Designing a nanobody against a molybdopterin synthase sulfur carrier subunit

The target is the sulfur carrier subunit of molybdopterin synthase from Dictyosteliales, and the binder is a 123-residue nanobody.

Target sequence: MSNQFKILLFAKVKEVIGKDSIFIDLPLDESTSFNLIRKLKHIYPQISSTLEVSLLAVNQEYISRDQDIKINSNDEIAIIPPVSGG

Starting design: QVQLVESGGGLVQAGGSLRLSCAASESIFSLSLVGWFRQAPGPEREFVATIIIDVDKTYYRNSVKGRFTISRDNAKNTVYLQMNNMKPEDTAVYYCAALKDSGDPYLPDESYWGQGTQVTVSS

Co-folded model of the target and the binder:
Amino acid sequence: MSNQFKILLFAKVKEVIGKDSIFIDLPLDESTSFNLIRKLKHIYPQISSTLEVSLLAVNQEYISRDQDIKINSNDEIAIIPPVSGG
Amino acid sequence: QVQLVESGGGLVQAGGSLRLSCAASESIFSLSLVGWFRQAPGPEREFVATIIIDVDKTYYRNSVKGRFTISRDNAKNTVYLQMNNMKPEDTAVYYCAALKDSGDPYLPDESYWGQGTQVTVSS
């Protein structure tokens, strides 16, 4: 069985993919933030470098890329590029 | 070239409130996101809050969620950070930052930063 996740896209990521959101399926026992990112890089290799510097948000809260968390199918998930420079 | 000017910083007692303003030199609608970052003594600025302009979605650092609210006034081209129930660990220089779509899928988005405003929370 698998979970389906809606991933909100903004700014450069949205522009490159051409969609406001995408859907990603993960097996129930692999529904984690690290596995989500790995699958995104596999399906959309053209944004792999952008994903490396982007932030993950779950339920309106930024999640560290160093932290592997459990995600649920009802979570609101977004990929947000960081503001660079400064 | 977008200019961002922060205001509203100052000294506040623990448990108090401040509202920061970030006035943009052009329409908010030309920006893809506007956010607040802060820097305490140390090398890195930390994320505080972001608003995604076209969909009006907001995102927060965990430690401020429920205490801080980012909002905007489109007529004034201004983004606000309402900071309630402030704690000494909120002491920092607060920076407004924005992304502007370059209009070209092969070019990176343009980043703009304000000069910062000091916020100090005394116990």

Every structure and outcome here is computed rather than measured. Numbering runs sequentially along each chain, without an antibody scheme.

The starting nanobody lays CDR2 across the target's Leu8, Phe10 and Ile80, with salt bridges to Lys14 and Glu76. Its framework meets the target's Asn59–Tyr62 loop, while CDR3 and other framework residues face the Val83–Gly86 tail. CDR3 also reaches the target helix bearing Lys12 and Glu15. Each variant is built on and compared with the incumbent, the best design so far. Mutated residues always belong to the binder.

1. Good or bad for binding: Ile52→Val with Pro108→Asn? Prediction: bad. CDR2 position 52 rests against target Phe10 either way, and CDR3 position 108 still only grazes target Lys12. A smaller side chain may cover the ring less well, or losing proline may loosen the loop, but the contacts do not say.

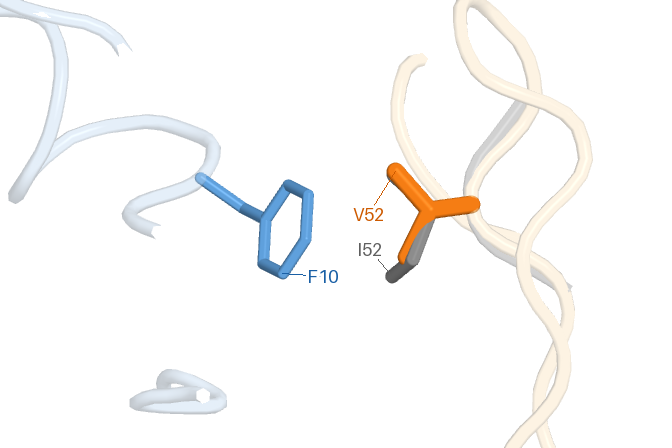
Ile52→Val beside Phe10, with the old side chain gray, the new one orange and target residues blue. The close-ups each come from a single predicted structure, whose polar contacts are dashed; the discussion ignores those that don't recur across predictions.

2. Does Thr50→Ile with Ser111→Gly sacrifice binding strength? Prediction: yes, strength is sacrificed. CDR2 position 50 trades a hydrogen bond to target Tyr62 for packing on Ile80. In CDR3, glycine lacks the hydroxyl of Ser111, and the hydrogen bonds to target Ser84 vanish. Framework contacts with the target's Gln60, Glu61 and Gly86 also go. Either mutation could be responsible.

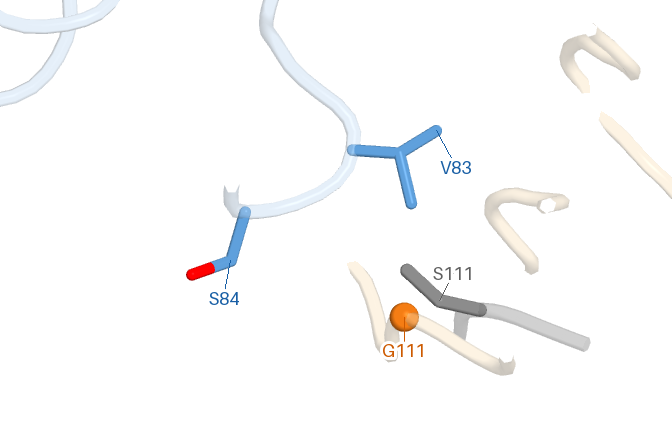
Ser111→Gly with target Val83 and Ser84.

3. What is the expected binding outcome of Tyr59→Lys with Asp109→Trp? Prediction: probably greatly diminished binding. The variant cannot be placed reliably on the target. Tyr59 in CDR2 ordinarily nestles among the target's Phe10, Ala57, Gln60, Ala78 and Ile80, a mostly nonpolar patch that seems ill suited to lysine. Tryptophan also adds considerable bulk where CDR3's Asp109 meets target Lys12.

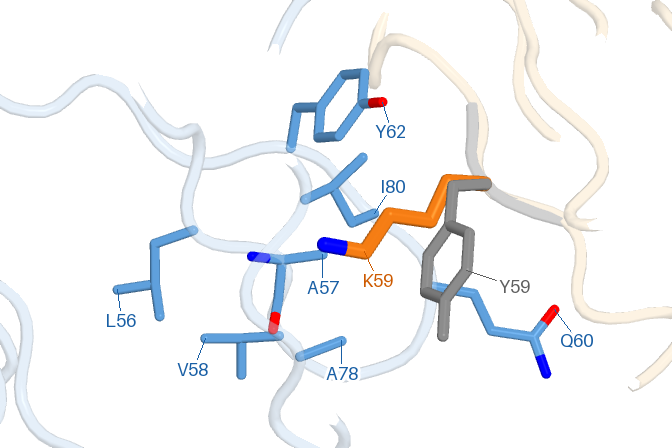
Tyr59→Lys laid onto the earlier pose, with target residues including Ala57, Gln60, Ala78 and Ile80.

4. Is the Leu33→Arg variant a poorer binder than the incumbent? Prediction: yes, a much poorer binder. Leu33 in CDR1 only brushes the target's Ile80 and Val83, yet with arginine no dependable binding arrangement emerges. A long, charged side chain probably cannot be accommodated beside these nonpolar residues.

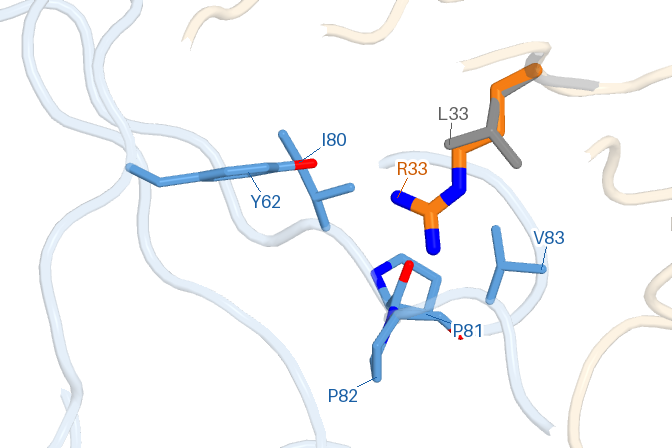
Leu33→Arg laid onto the earlier pose, with target Tyr62 and Ile80 through Val83.

5. Does Ala98→Gly with Leu99→Gln reduce binding? Prediction: yes, it reduces it sharply. In the incumbent's CDR3, Leu99 leans on target Val83 and Ala98 lies just within reach of it. The variant's placement is uncertain. Glutamine may be too polar here, and glycine may slacken the base of the loop.

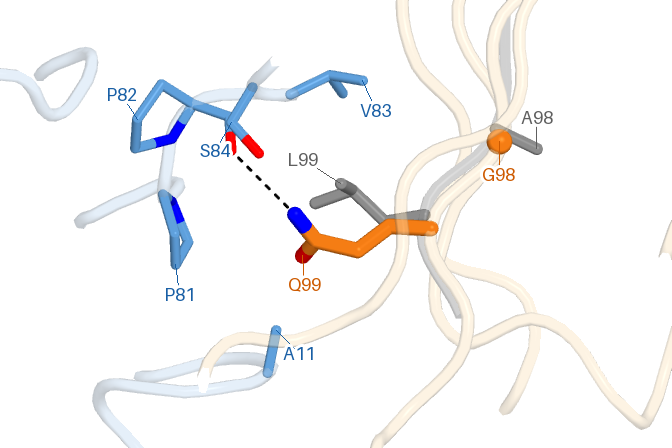
Leu99→Gln and Ala98→Gly with target Ala11 and Pro81 through Ser84.

6. Good or bad for binding: Ser102→Val with Ser111→Pro? Prediction: bad. Within CDR3, position 102 remains at the fringe of target Lys12, while Asp109 loses its packing there. Proline has neither a hydroxyl nor a backbone NH, and the hydrogen bonds from position 111 to target Ser84 disappear, a plausible but unisolated cause.

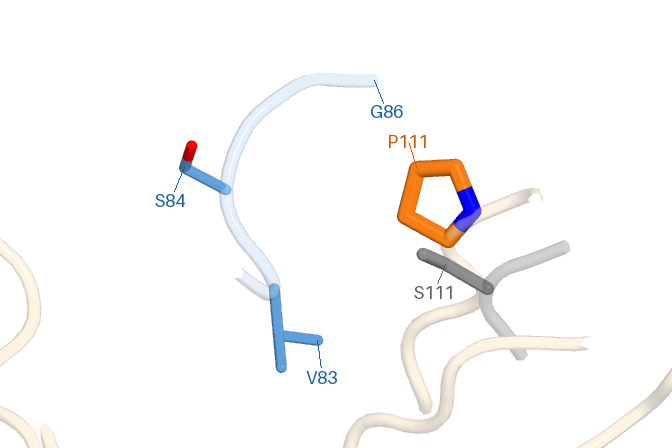
Ser111→Pro with target Val83, Ser84 and Gly86.

7. Does Pro105→Leu with Pro108→Gly sacrifice binding strength? Prediction: no, strength is roughly preserved. Leucine takes over the contact with target Glu15, glycine stays marginal to Lys12, and binder Trp113 gains a hydrogen bond to the backbone of target Gly85. Neither CDR3 proline appears essential, but the incumbent stays.

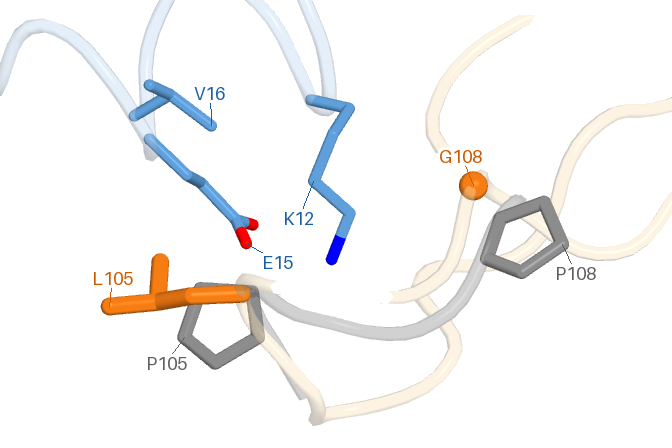
Pro105→Leu and Pro108→Gly with target Lys12, Glu15 and Val16.

8. What is the expected binding outcome of Leu99→Lys with Ser111→Arg? Prediction: probably much weaker binding. Two long, positive side chains replace the CDR3 residues that hold the target's Val83 and Ser84, and no trustworthy arrangement is found. The tail has no acidic side chain to pair with them, which may explain the loss.

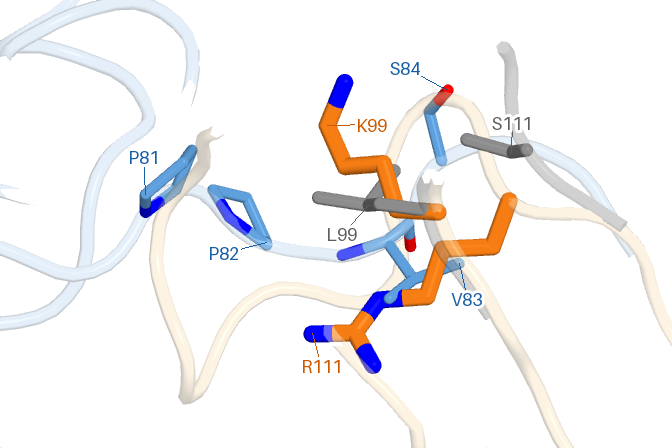
Ser111→Arg and Leu99→Lys laid onto the earlier pose, with target Pro81 through Ser84.

9. Is the Tyr59→Asn, Ser111→Lys variant a poorer binder than the incumbent? Prediction: yes, a poorer binder. The nanobody sits differently, and neither new residue keeps a consistent hold on the target. Losing both the aromatic packing around target Phe10 and the hydrogen bonds to Ser84 probably undermines the original orientation.

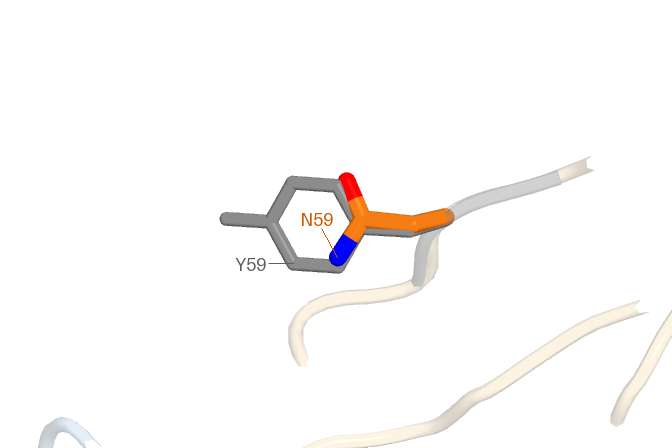
Tyr59→Asn, with the old binder laid onto the new pose and no target residue close enough to draw.

10. Does Asp101→His with Pro105→Arg reduce binding? Prediction: no, it increases it. Asp101 in CDR3 holds a negative charge near target Glu15, whereas histidine makes only light contact. Arg105 replaces proline's packing with hydrogen bonds to the backbone of target Glu15 and Val16. Binder Thr50 gains packing on target Ile80, and Asp109 loses its packing on Lys12. Reduced repulsion and new hydrogen bonds may both help. This variant becomes the incumbent.

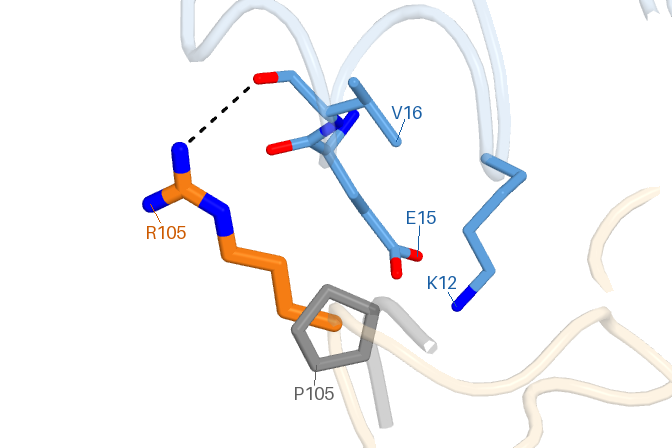
Pro105→Arg with target Lys12, Glu15 and Val16.

11. Good or bad for binding: Leu107→Lys? Prediction: neither good nor bad. This CDR3 residue hydrogen-bonds to target Lys12 through its backbone, which lysine does equally, so the side chain seems to matter little. Leucine is retained.

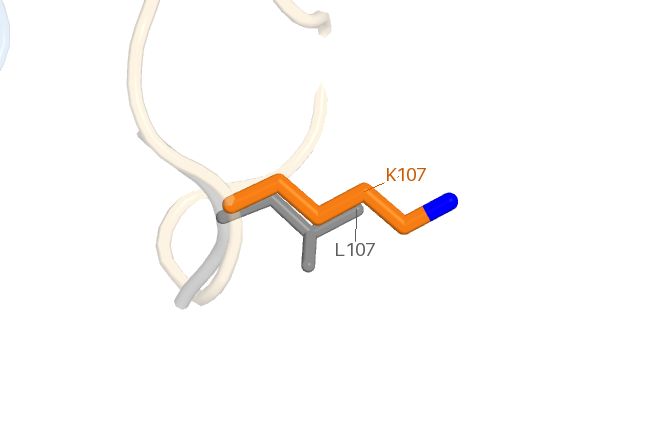
Leu107→Lys, with no target residue close enough to draw.

12. Does Phe29→Ser with Tyr106→Asp sacrifice binding strength? Prediction: no, strength improves. Neither position, in CDR1 and CDR3 respectively, touches the target consistently before or after. Elsewhere, His101 gains packing and a hydrogen bond with target Glu15, and Arg105 a backbone hydrogen bond with Lys12. Ser102 and Asp109 lose polar links to Lys12, and Thr50 eases off target Ile80. The benefit may come indirectly, through loop shape. Both mutations carry forward.

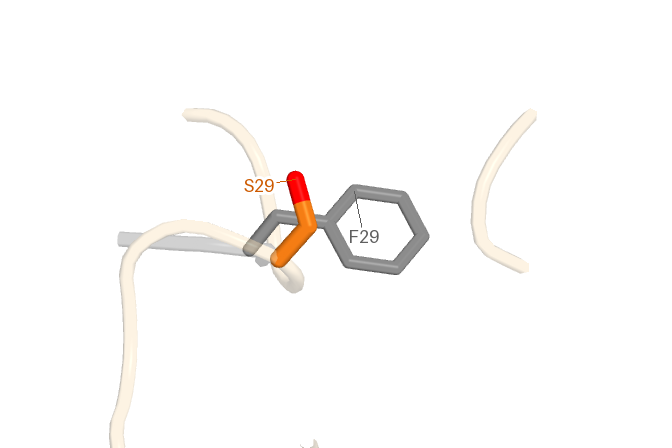
Phe29→Ser, with no target residue close enough to draw.

13. What is the expected binding outcome of Leu99→Tyr? Prediction: probably severely diminished binding. The ring lies against the target's Ala11 and Pro81 instead of Val83. Binder Tyr59 loses target Phe10, and Arg105 loses contacts with Lys12 and Glu15. Tyrosine seems to fit this CDR3 site poorly enough to disturb distant parts of the interface.

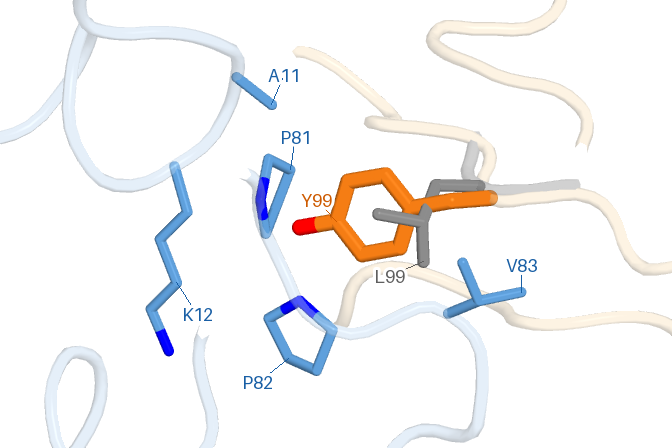
Leu99→Tyr with target Ala11, Lys12 and Pro81 through Val83.

14. Is the Ser32→Asp, Tyr112→Phe variant a poorer binder than the incumbent? Prediction: yes, a poorer binder. Aspartate in CDR1 sits more firmly against target Ala11 than serine does, while CDR3 position 112 remains without a lasting contact. His101 gains packing on the target's Ala11 and Lys12 but loses its hydrogen bond to Glu15. Packing of Arg105 on Glu15 and Tyr59 on Phe10 also goes. These losses may outweigh the gains, and either mutation could cause them.

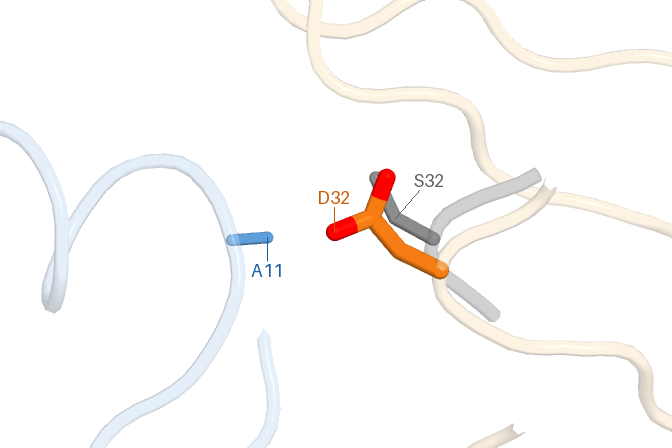
Ser32→Asp beside target Ala11.

15. Does Thr50→Ile alone reduce binding? Prediction: yes, it reduces it greatly. Threonine now only skims target Ile80, and isoleucine presses against it. Arg105 exchanges its backbone bond with target Lys12 for a bond to Val16, and Asp109 gains a salt bridge with Lys12. As in variant 2, binder Asn62 loses its hydrogen bond to target Glu61, suggesting that the larger side chain nudges the framework out of place.

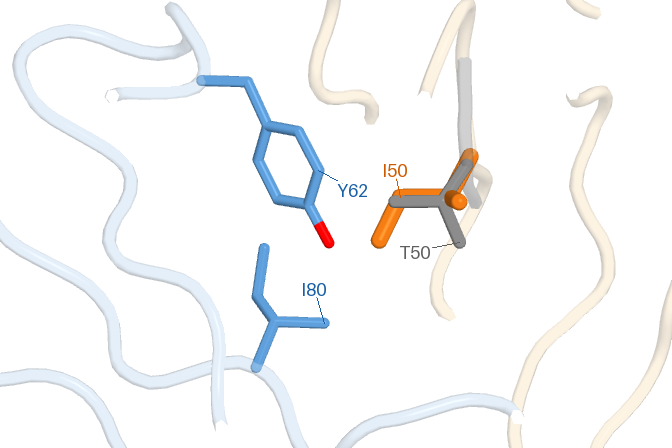
Thr50→Ile with target Tyr62 and Ile80.

16. Good or bad for binding: Ser32→Glu? Prediction: good. Glutamate turns a glancing CDR1 contact with target Ala11 into real packing, with no other contact changes evident. Aspartate also reaches Ala11 in variant 14, so that contact alone does not explain the gain. The longer side chain may fit with less disturbance, although that comparison is clouded by Tyr112→Phe. This variant becomes the incumbent.

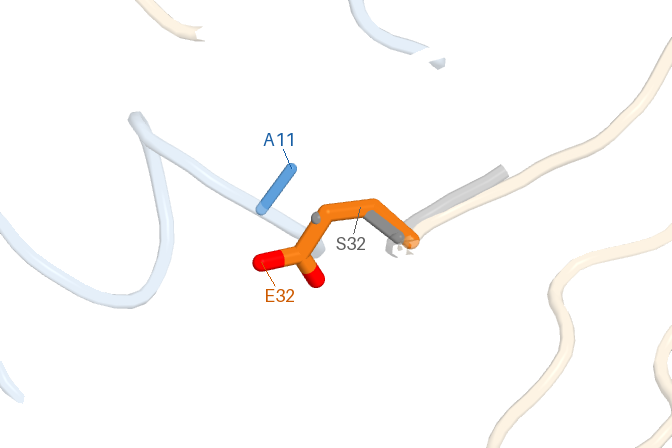
Ser32→Glu beside target Ala11.

17. Does Leu99→Met with Arg105→Lys sacrifice binding strength? Prediction: yes, heavily. In CDR3, methionine keeps the contact Leu99 now makes with target Pro81 and adds Val83. Lysine keeps the backbone bond to target Lys12 and the packing on Glu15, but lacks arginine's salt bridge with Glu15. That loss, or methionine's different shape, could be the cause.

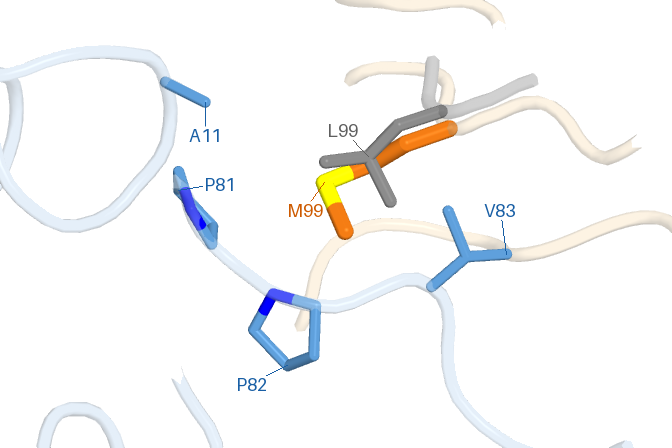
Leu99→Met with target Ala11 and Pro81 through Val83.

The best design overall is variant 16, carrying Phe29→Ser, Ser32→Glu, Asp101→His, Pro105→Arg and Tyr106→Asp. It is predicted to bind far better than the starting design, with a confidently modelled interface.

Final design: QVQLVESGGGLVQAGGSLRLSCAASESISSLELVGWFRQAPGPEREFVATIIIDVDKTYYRNSVKGRFTISRDNAKNTVYLQMNNMKPEDTAVYYCAALKHSGDRDLPDESYWGQGTQVTVSS

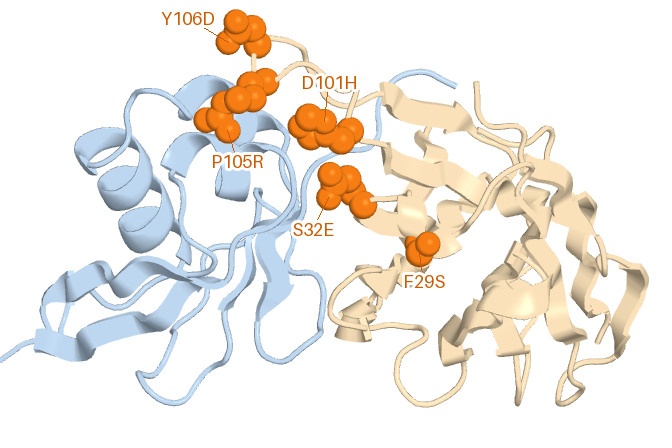
The final complex, with the target pale blue, the binder pale orange and side chains that differ from the start as orange spheres.

What does this target want from a binder? The predictions favor an aromatic Tyr59 on the target patch around Phe10 and Ile80, supported by nonpolar Ile52 and Val55. Binder Asp54 and Lys57 pair with the target's Lys14 and Glu76, and framework Tyr60, Asn62 and Lys65 hydrogen-bond along its Asn59–Tyr62 loop, although none of these five is varied. Along the target's tail, the predictions favor leucines at binder positions 33 and 99 and a small hydrogen-bonding serine at 111, alongside the unchanged Trp113. They favor His101 and Arg105 facing target Glu15, and Glu32 against Ala11.

The clearest things to avoid, each predicted to be very costly alone, are arginine at 33, isoleucine at 50 and tyrosine at 99. Every variant replacing Tyr59, Leu99 or Ser111 also fares worse, though mostly alongside a second mutation. Position 107 tolerates lysine, consistent with a contact made through its backbone.